The target was a zeta toxin domain-containing protein from Candidatus Colimorpha enterica.

Target sequence: MKRFTIIAGINGAGKTSLYHVLKNSEDLGERVNIDELAKKFGGNDDPYANIHAGRTAMEMISDFISMGVSFHIETTLPGAAIIRQINAAKQAGFTVALYFVGVDDIQVAIERVHRRMANGGHGIGDSFIIKRFSQLTRNLRAVLPLCDEAILFDNTVKFRQIAVLENKRLIDCDRDLPYWFINLLDELPD

Starting minibinder sequence: DDVERRFREAMSRVRSERLRRLLEELPPSKYEVVASNLEFFQRRGWDFDDIEDLIESLVKFLLR

The predicted pose of the binder on its target:
């Protein structure tokens, strides 16, 4: 069965931890990772390499959908673009799975990114992180109903699973819920 | 002439006011590289807000 797996969260939320958990337990298919592509094209510090990587990633996604090849992406849940990719994959017969990690405190995410940058990792400005955080609830609310499967995690203090959704329905959730998830529930259809 | 027309058309579709102001400062020698990237995403029906920071980063680099 062809699968489109979305590993989602803002920078600093814990997408890398989520990826490592998933790659040992799920068939993720081909990886589309902009940071890896940018390194091949001249490095993450180079705006030309970064834009080239973004374009290449979009072409790879389009190709995998048309070819029926299972693949996964790591994303911050950008607006309309991810929705178009999901709808295209569903039209092509893919099962779409979302694995999302959130945080209640933007400063936790910012500090984690700063530590990564200090250790030679990819540089992302605070303004980008803040922008994605402010858009997160709206974008997640728009994306979640389109996914066949979803598992939501929180990493405010420690990485933990907090909810499972199947076919737009909340199947299970933890007793101790982060604010971002409670806020999300206010707008979800039952 | 063709490059400038393409650039103006692509710029008119940009939603971010911040990015549009930066684009207005761009010298004509940089129109082709920026237009080709804007057009790439626009042809695929992508909202520039989704990749706005990548394009903005490139434009800021070119304006230095």
């Amino acid at each position: 069965m062809k699968r489109f797996t979305i590993i989602a969260g803002i920078n600093g939320a814990g997408k890398t931890s989520l990826y490592h958990v998933l790659k040992n337990s799920e068939d993720l298919g081909e990886r589309v990772n902009i940071d890896e592509l940018a390194k091949k094209f001249g490095g993450n510090d180079d705006p030309y390499a970064n834009i080239h990587a973004g374009r290449t990633a979009m072409e790879m996604i389009s190709d995998f959908i048309s070819m029926g090849v299972s693949f996964h992406i790591e994303t911050t849940l950008p607006g309309a673009a991810i929705i178009r990719q999901i709808n295209a994959a569903k039209q092509a017969g893919f099962t779409v799975a979302l694995y999302f990690v959130g945080v209640d405190d933007i400063q936790v995410a910012i500090e984690r990114v700063h530590r990564r940058m200090a250790n030679g990792g990819h540089g992302i400005g605070d303004s980008f992180i803040i922008k994605r955080f402010s858009q997160l609830t709206r974008n997640l609310r728009a994306v979640l109903p389109l996914c066949d499967e979803a598992i939501l995690f929180d990493n405010t203090v420690k990485f933990r699973q907090i909810a499972v959704l199947e076919n737009k329905r909340l199947i299970d959730c933890d007793r101790d819920l982060p604010y971002w998830f409670i806020n999300l529930l206010d707008e979800l259809p039952d | 002439d063709d490059v400038e027309r393409r650039f103006r058309e692509a710029m008119s579709r940009v939603r971010s006011e911040r990015l549009r102001r930066l684009l207005e400062e761009l010298p004509p020698s940089k129109y082709e590289v920026v237009a080709s990237n804007l057009e790439f995403f626009q042809r695929r029906g992508w909202d520039f807000d989704d990749i706005e920071d990548l394009i903005e980063s490139l434009v800021k680099f070119l304006l230095r």

All structures and outcomes described here were computed from predicted models of the binding interface, and none was measured.

The first design put Asp50Leu and Leu62Pro into the binder, and it ranked worse than the starting sequence. Both positions lay in the binder's helix 4, where Asp50 had rested against the target's Pro78 and Leu62 had only grazed the target's Tyr48. The variant could not be placed reliably on the target, so its new contacts were unknown. Proline lacks the backbone NH that a helix uses for hydrogen bonding and may have disturbed the end of helix 4, but the loss of the charge at position 50 could also have mattered.

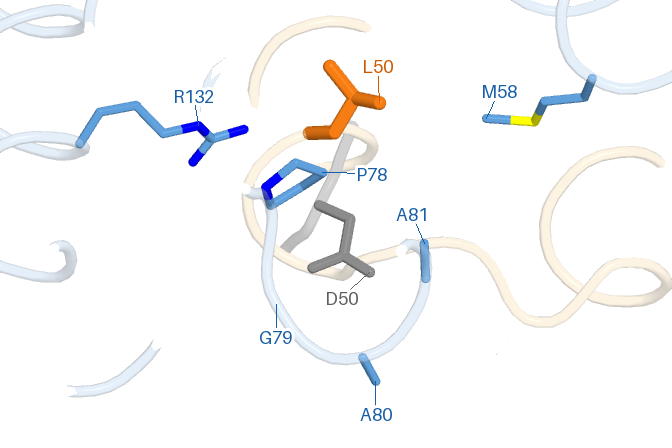
Asp50Leu laid onto the earlier pose near the target's Pro78 and Arg132, with the old side chain in gray, the new one in orange and target residues in blue. Throughout, dashed lines are the polar contacts of just the one model drawn; only those that persist from model to model count as bonds in the text.

With Phe40Leu and Leu62Phe, predicted binding was weaker. Phe40, in the binder's helix 3, had lain across the target's Arg55, Met58 and Glu59. An aromatic ring suits the flat guanidinium group of arginine and the flexible side chain of methionine, and leucine may have covered them less well. No dependable binding arrangement emerged, however, and the extra bulk at position 62 could not be ruled out as the cause.

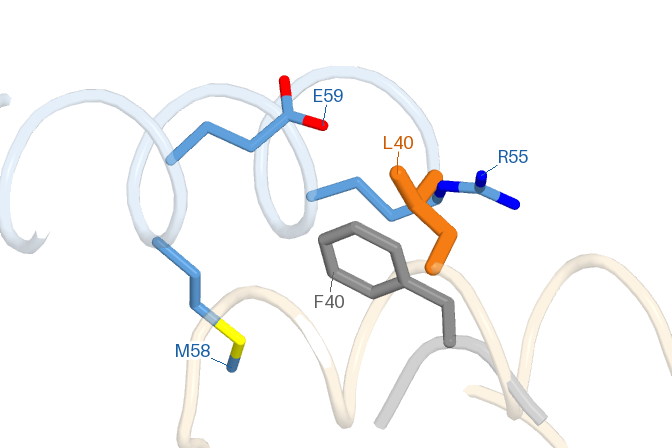
Phe40Leu superimposed on the earlier pose, with the target's Arg55, Met58 and Glu59.

Asp53Arg together with Phe61Lys was computed to be unfavorable. In helix 4 of the binder, Asp53 had touched the target's Phe128, while Phe61 had sat against the target's Pro47 and Tyr48. The model no longer settled on a clear position for the binder. Lysine probably made a poor substitute for a ring beside proline and tyrosine, and the added positive charge may have been unwelcome on a target surface rich in arginine and lysine.

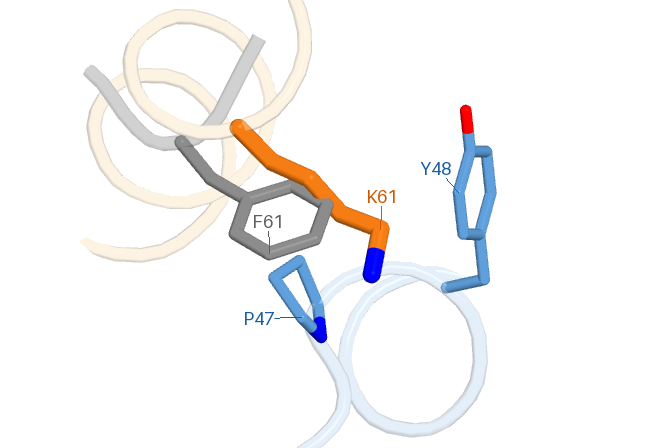
Phe61Lys beside the target's Pro47 and Tyr48.

Predicted affinity decreased for the design carrying Phe41Met and Leu54Ile. The binder's Phe41 had contacted the target's Arg55 and Met58, and its Leu54 had leaned on the target's Asn50. Both mutations kept the side chains hydrophobic, yet the modelled complex became uncertain. Shape may therefore have mattered, since methionine has no flat ring and isoleucine branches close to the backbone.

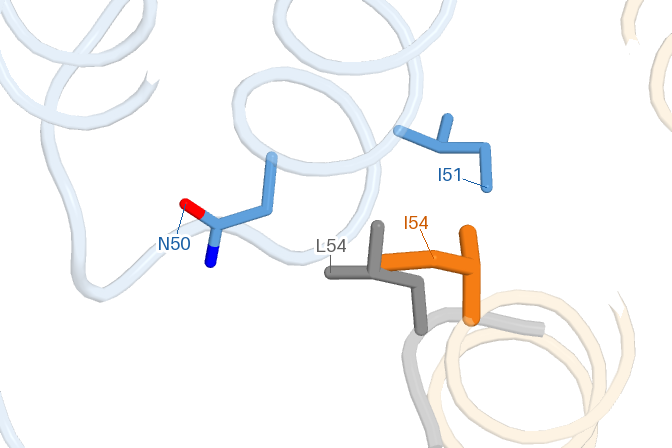
Leu54Ile laid onto the earlier pose, next to the target's Asn50 and Ile51.

Met11Lys and Leu54Met left predicted binding about the same, and the starting sequence remained the working design. Position 11, in the binder's helix 1, had no lasting contact with the target as either residue. Met54 lay against the target's Ile51, whereas the leucine had touched Asn50. The binder's Asp47 also gained contact with the target's Ala80, including a hydrogen bond to its backbone. A flexible hydrophobic side chain thus appeared to be tolerated at position 54, although the new contacts brought no net gain.

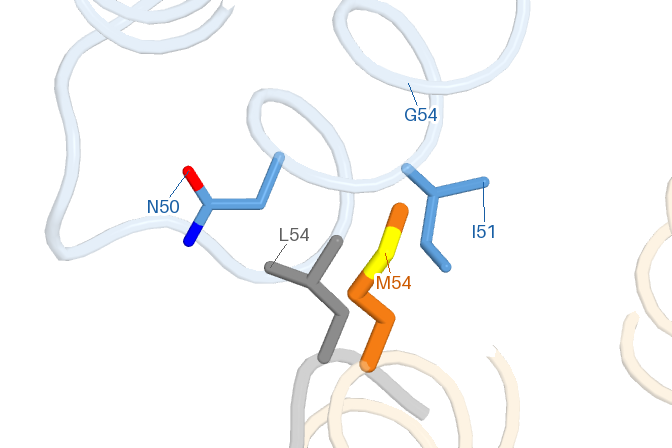
Leu54Met among the target's Asn50, Ile51 and Gly54.

The next design combined Phe40His with Phe61Trp and ranked worse. Its placement was too doubtful to show what became of the binder's contacts with the target's Arg55, Met58 and Glu59 at position 40, or with Pro47 and Tyr48 at position 61. Histidine is smaller and more polar than phenylalanine, and tryptophan is considerably larger. Simply keeping rings at both positions was apparently not enough.

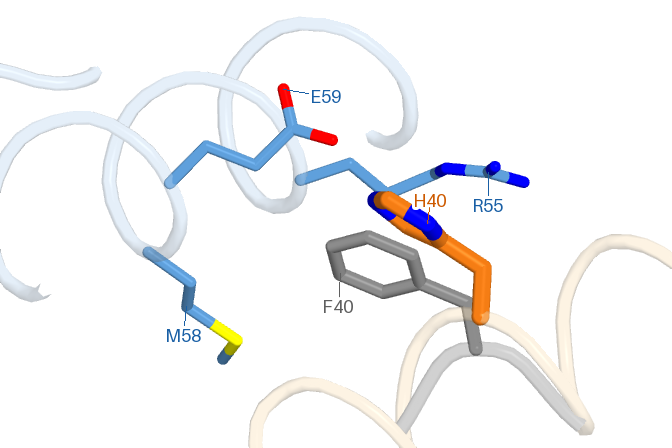
Phe40His overlaid on the earlier pose, with the target's Arg55, Met58 and Glu59.

Phe41Tyr and Asp50Asn weakened predicted binding. These mutations added a hydroxyl to the binder ring that had met the target's Arg55 and Met58, and removed the charge from the binder residue next to the target's Pro78. No trustworthy complex was obtained. The hydroxyl may have lacked room or a partner, or the acid may have been useful near the target's basic residues, but the two effects could not be separated.

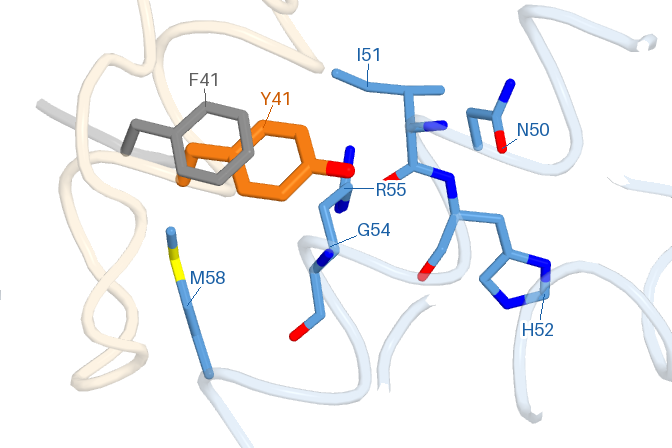
Phe41Tyr laid onto the earlier pose, with target residues including Ile51, Gly54, Arg55 and Met58.

For Arg44Glu with Asp53Gln, predicted binding was far stronger, and this became the working design. Arg44, at the end of the binder's helix 3, had only brushed the target's Glu59, whereas Glu44 rested on the target's Met58. Gln53 kept just a faint contact with the target's Phe128. The binder as a whole shifted, and new hydrogen bonds involving its backbone linked Ser36 to the target's Arg55, Arg43 to the target's Arg84, and Gly45 to the backbone of the target's Ala80.

In the shifted arrangement, the binder's Phe40 lost contact with the target's Glu59, and its Phe41 moved from Arg55 and Met58 to Ile51 and Gly54. The binder's Asp47 formed salt bridges with the target's Lys131 and Arg132. Exchanging a positive charge for a negative one near the target's Arg84 plausibly helped the binder settle this way, though neither mutation was tested alone.

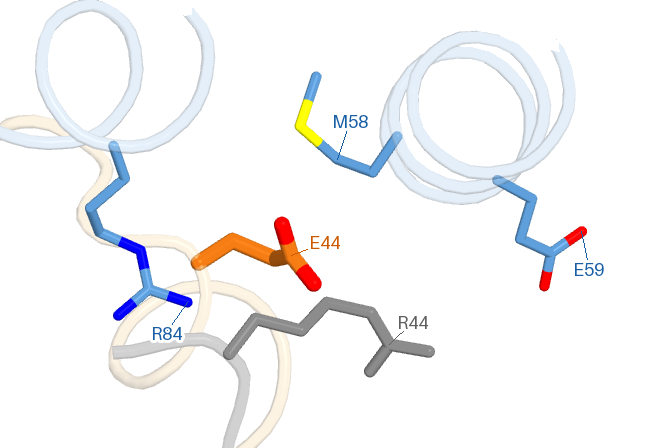
Arg44Glu with the target's Met58, Glu59 and Arg84.

Against this working design, Asn37Val and Phe41Ser ranked far worse. Asn37, in the binder's helix 3, had touched the target's Ile51 and hydrogen-bonded to its Arg55, while Phe41 had covered the target's Ile51 and Gly54. The prediction gave no firm placement. Valine cannot make a side-chain hydrogen bond, and serine is too small to fill the space that a glycine leaves on a helix surface, so either loss could have contributed.

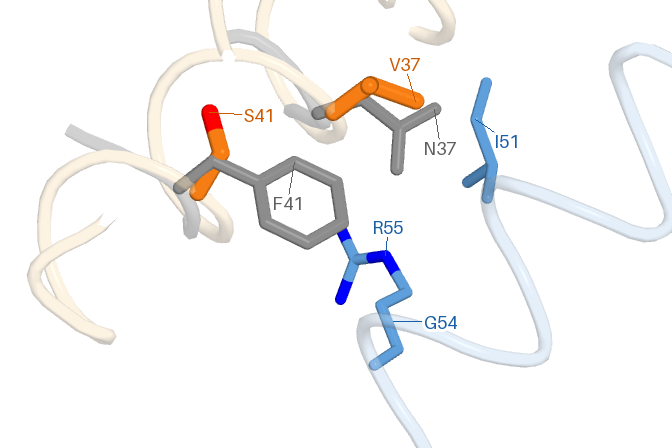
Asn37Val and Phe41Ser superimposed on the earlier pose, near the target's Ile51, Gly54 and Arg55.

Predicted affinity decreased sharply with Phe40Tyr and Asp47Asn. The binder's Phe40 had lain on the target's Arg55 and Met58. Asp47, in the loop between helices 3 and 4, had rested on the target's Pro78 and paired with its Lys131 and Arg132. The variant's position on the target was unresolved. Asparagine has nearly the shape of aspartate but cannot form salt bridges, which made the lost charge a plausible cause, although the new hydroxyl at position 40 came with it.

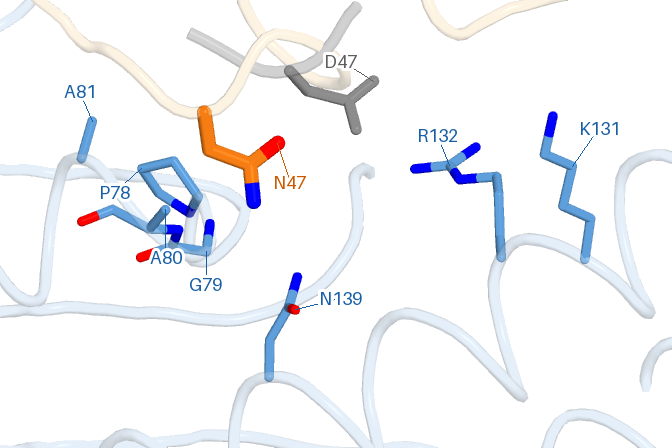
Asp47Asn with target residues including Pro78, Lys131 and Arg132.

A design with Leu54Met and Ser57Asp ranked about level with the working design and was not carried forward. In the binder's helix 4, Met54 kept the contact with the target's Ile51 but gave up the one with Asn50, and Asp57 pressed on the target's Pro47, which the serine had scarcely reached. Elsewhere, the binder's Phe41 regained the target's Arg55, and its Asp50 formed a salt bridge with Lys131 while its Asp47 lost the one with Arg132. Gains and losses seemed to cancel.

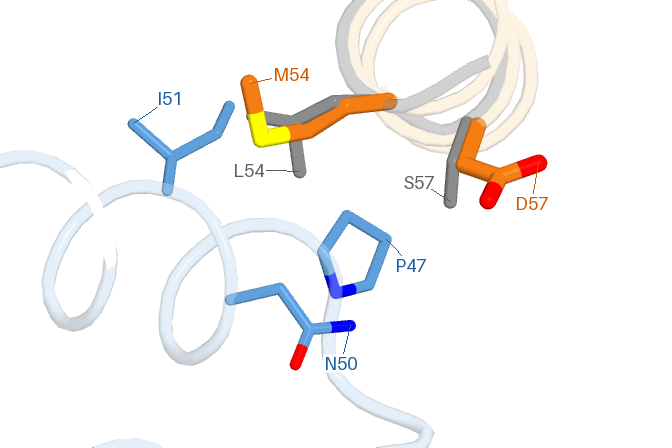
Leu54Met and Ser57Asp facing the target's Pro47, Asn50 and Ile51.

Leu54Arg paired with Leu58Glu was computed to be strongly unfavorable. The two binder leucines sat one turn apart on helix 4, with Leu54 against the target's Asn50 and Ile51 and Leu58 against its Tyr48 and Ile51. No convincing complex was found for the variant. Burying charged groups against a largely nonpolar patch is costly because they must shed water, which probably accounted for the result.

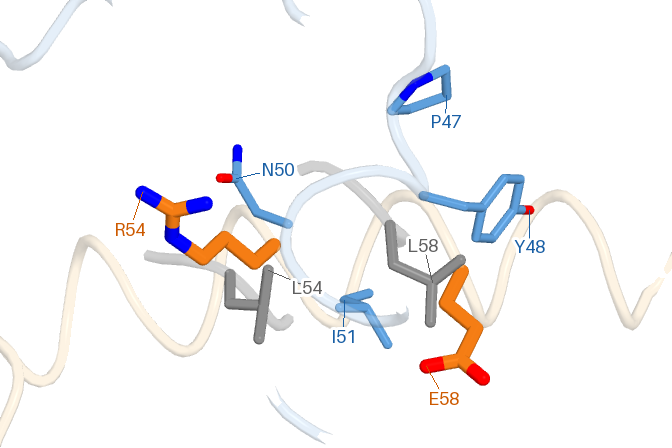
Leu58Glu and Leu54Arg with the target's Pro47, Tyr48, Asn50 and Ile51.

Predicted affinity increased with Phe48Ile and Leu62Met, and both were kept in the new working design. Position 48, in the binder's helix 4, made no persistent contact with the target before or after, and Met62 only skimmed the target's Tyr48, as the leucine had. The one added contact was between the binder's Leu58 and the target's Pro47. Helix 4 may have been seated a little differently, but the contacts of the mutated residues did not explain the gain.

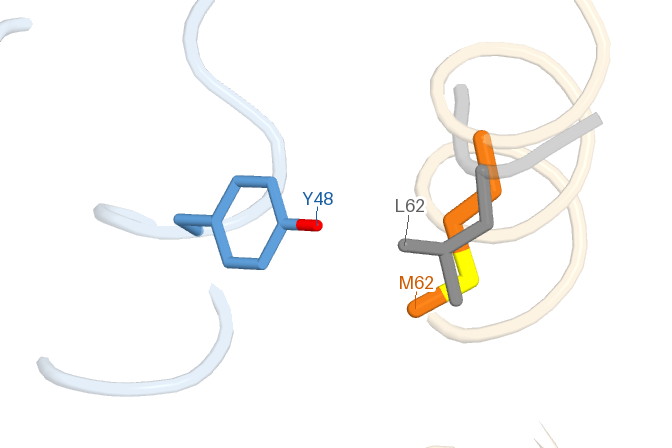
Leu62Met near the target's Tyr48.

Adding Ile55Phe and Lys60Glu gave weaker predicted binding. On the binder's helix 4, Phe55 lay against the target's Ile51, which the isoleucine had hardly touched, and position 60 stayed clear of the target. The binder's Asp49 also gained a salt bridge with the target's Arg132. These extra contacts did not account for the decline, though the larger ring may have strained the binder's own packing.

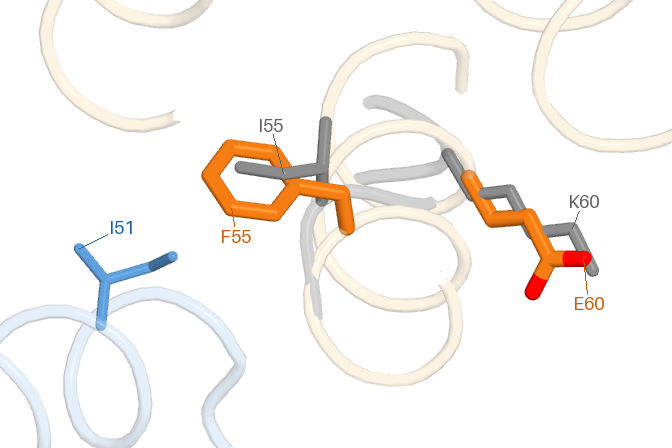
Ile55Phe next to the target's Ile51.

The design with Phe40Tyr and Asp50Ile ranked worse. The binder's Tyr40 lay on the target's Arg55 and Met58 just as the phenylalanine had. Ile50 still touched the target's Arg132 but could not make the salt bridge that Asp50 had formed with it. That lost charge pair was the more visible explanation, although a cost from the tyrosine could not be excluded.

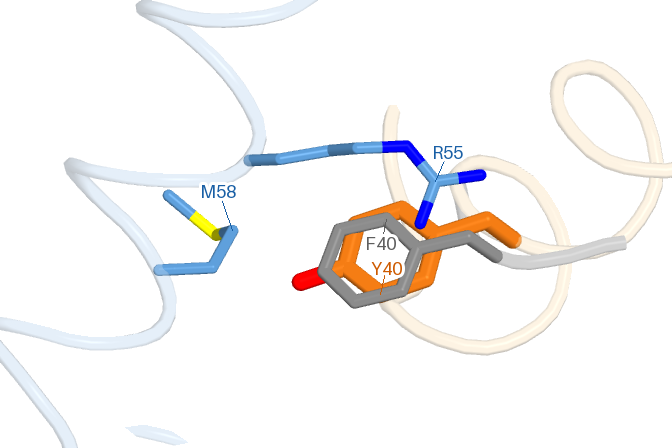
Phe40Tyr against the target's Arg55 and Met58.

The best design overall carried Arg44Glu, Phe48Ile, Asp53Gln and Leu62Met. It ranked far better than the starting sequence, and its interface was predicted with confidence.

Final sequence: DDVERRFREAMSRVRSERLRRLLEELPPSKYEVVASNLEFFQREGWDIDDIEQLIESLVKFMLR

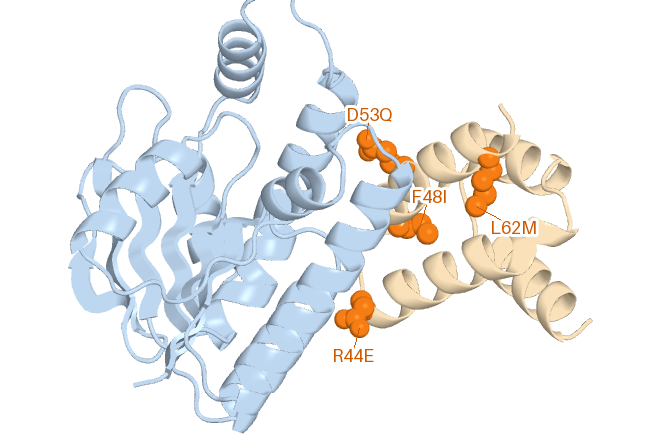
The whole final complex, with the target in pale blue, the binder in pale orange and the side chains that differ from the start as orange spheres.

For this target, the predictions favored a binder with a hydrophobic face bordered by acidic residues. On helix 3, Phe40 covered the target's Arg55 and Met58, Phe41 covered Ile51, Gly54 and Arg55, and Asn37 supplied a hydrogen bond to Arg55. In the binder's loop, Trp46 lay on the target's Ile34, Gly54 and Met58, while Gly45 bonded to the backbone of Ala80 and Ala81, though neither loop residue was varied. On helix 4, Leu54, Leu58 and Phe61 covered the target's Pro47, Tyr48, Asn50 and Ile51, with methionine also tolerated at position 54. The binder's acids met the target's basic residues, with Glu44 pairing with Arg84, Asp49 with Lys131, and Asp47 and Asp50 with Arg132.

The predictions disfavored designs that replaced the binder's phenylalanines at 40, 41 or 61, even with other aromatics, or that removed the charge at 47 or 50. The same held for designs with charges at 54 and 58, valine at 37, proline at 62 or phenylalanine at 55. Because mutations always came in pairs, each of these preferences was an inference from combined effects.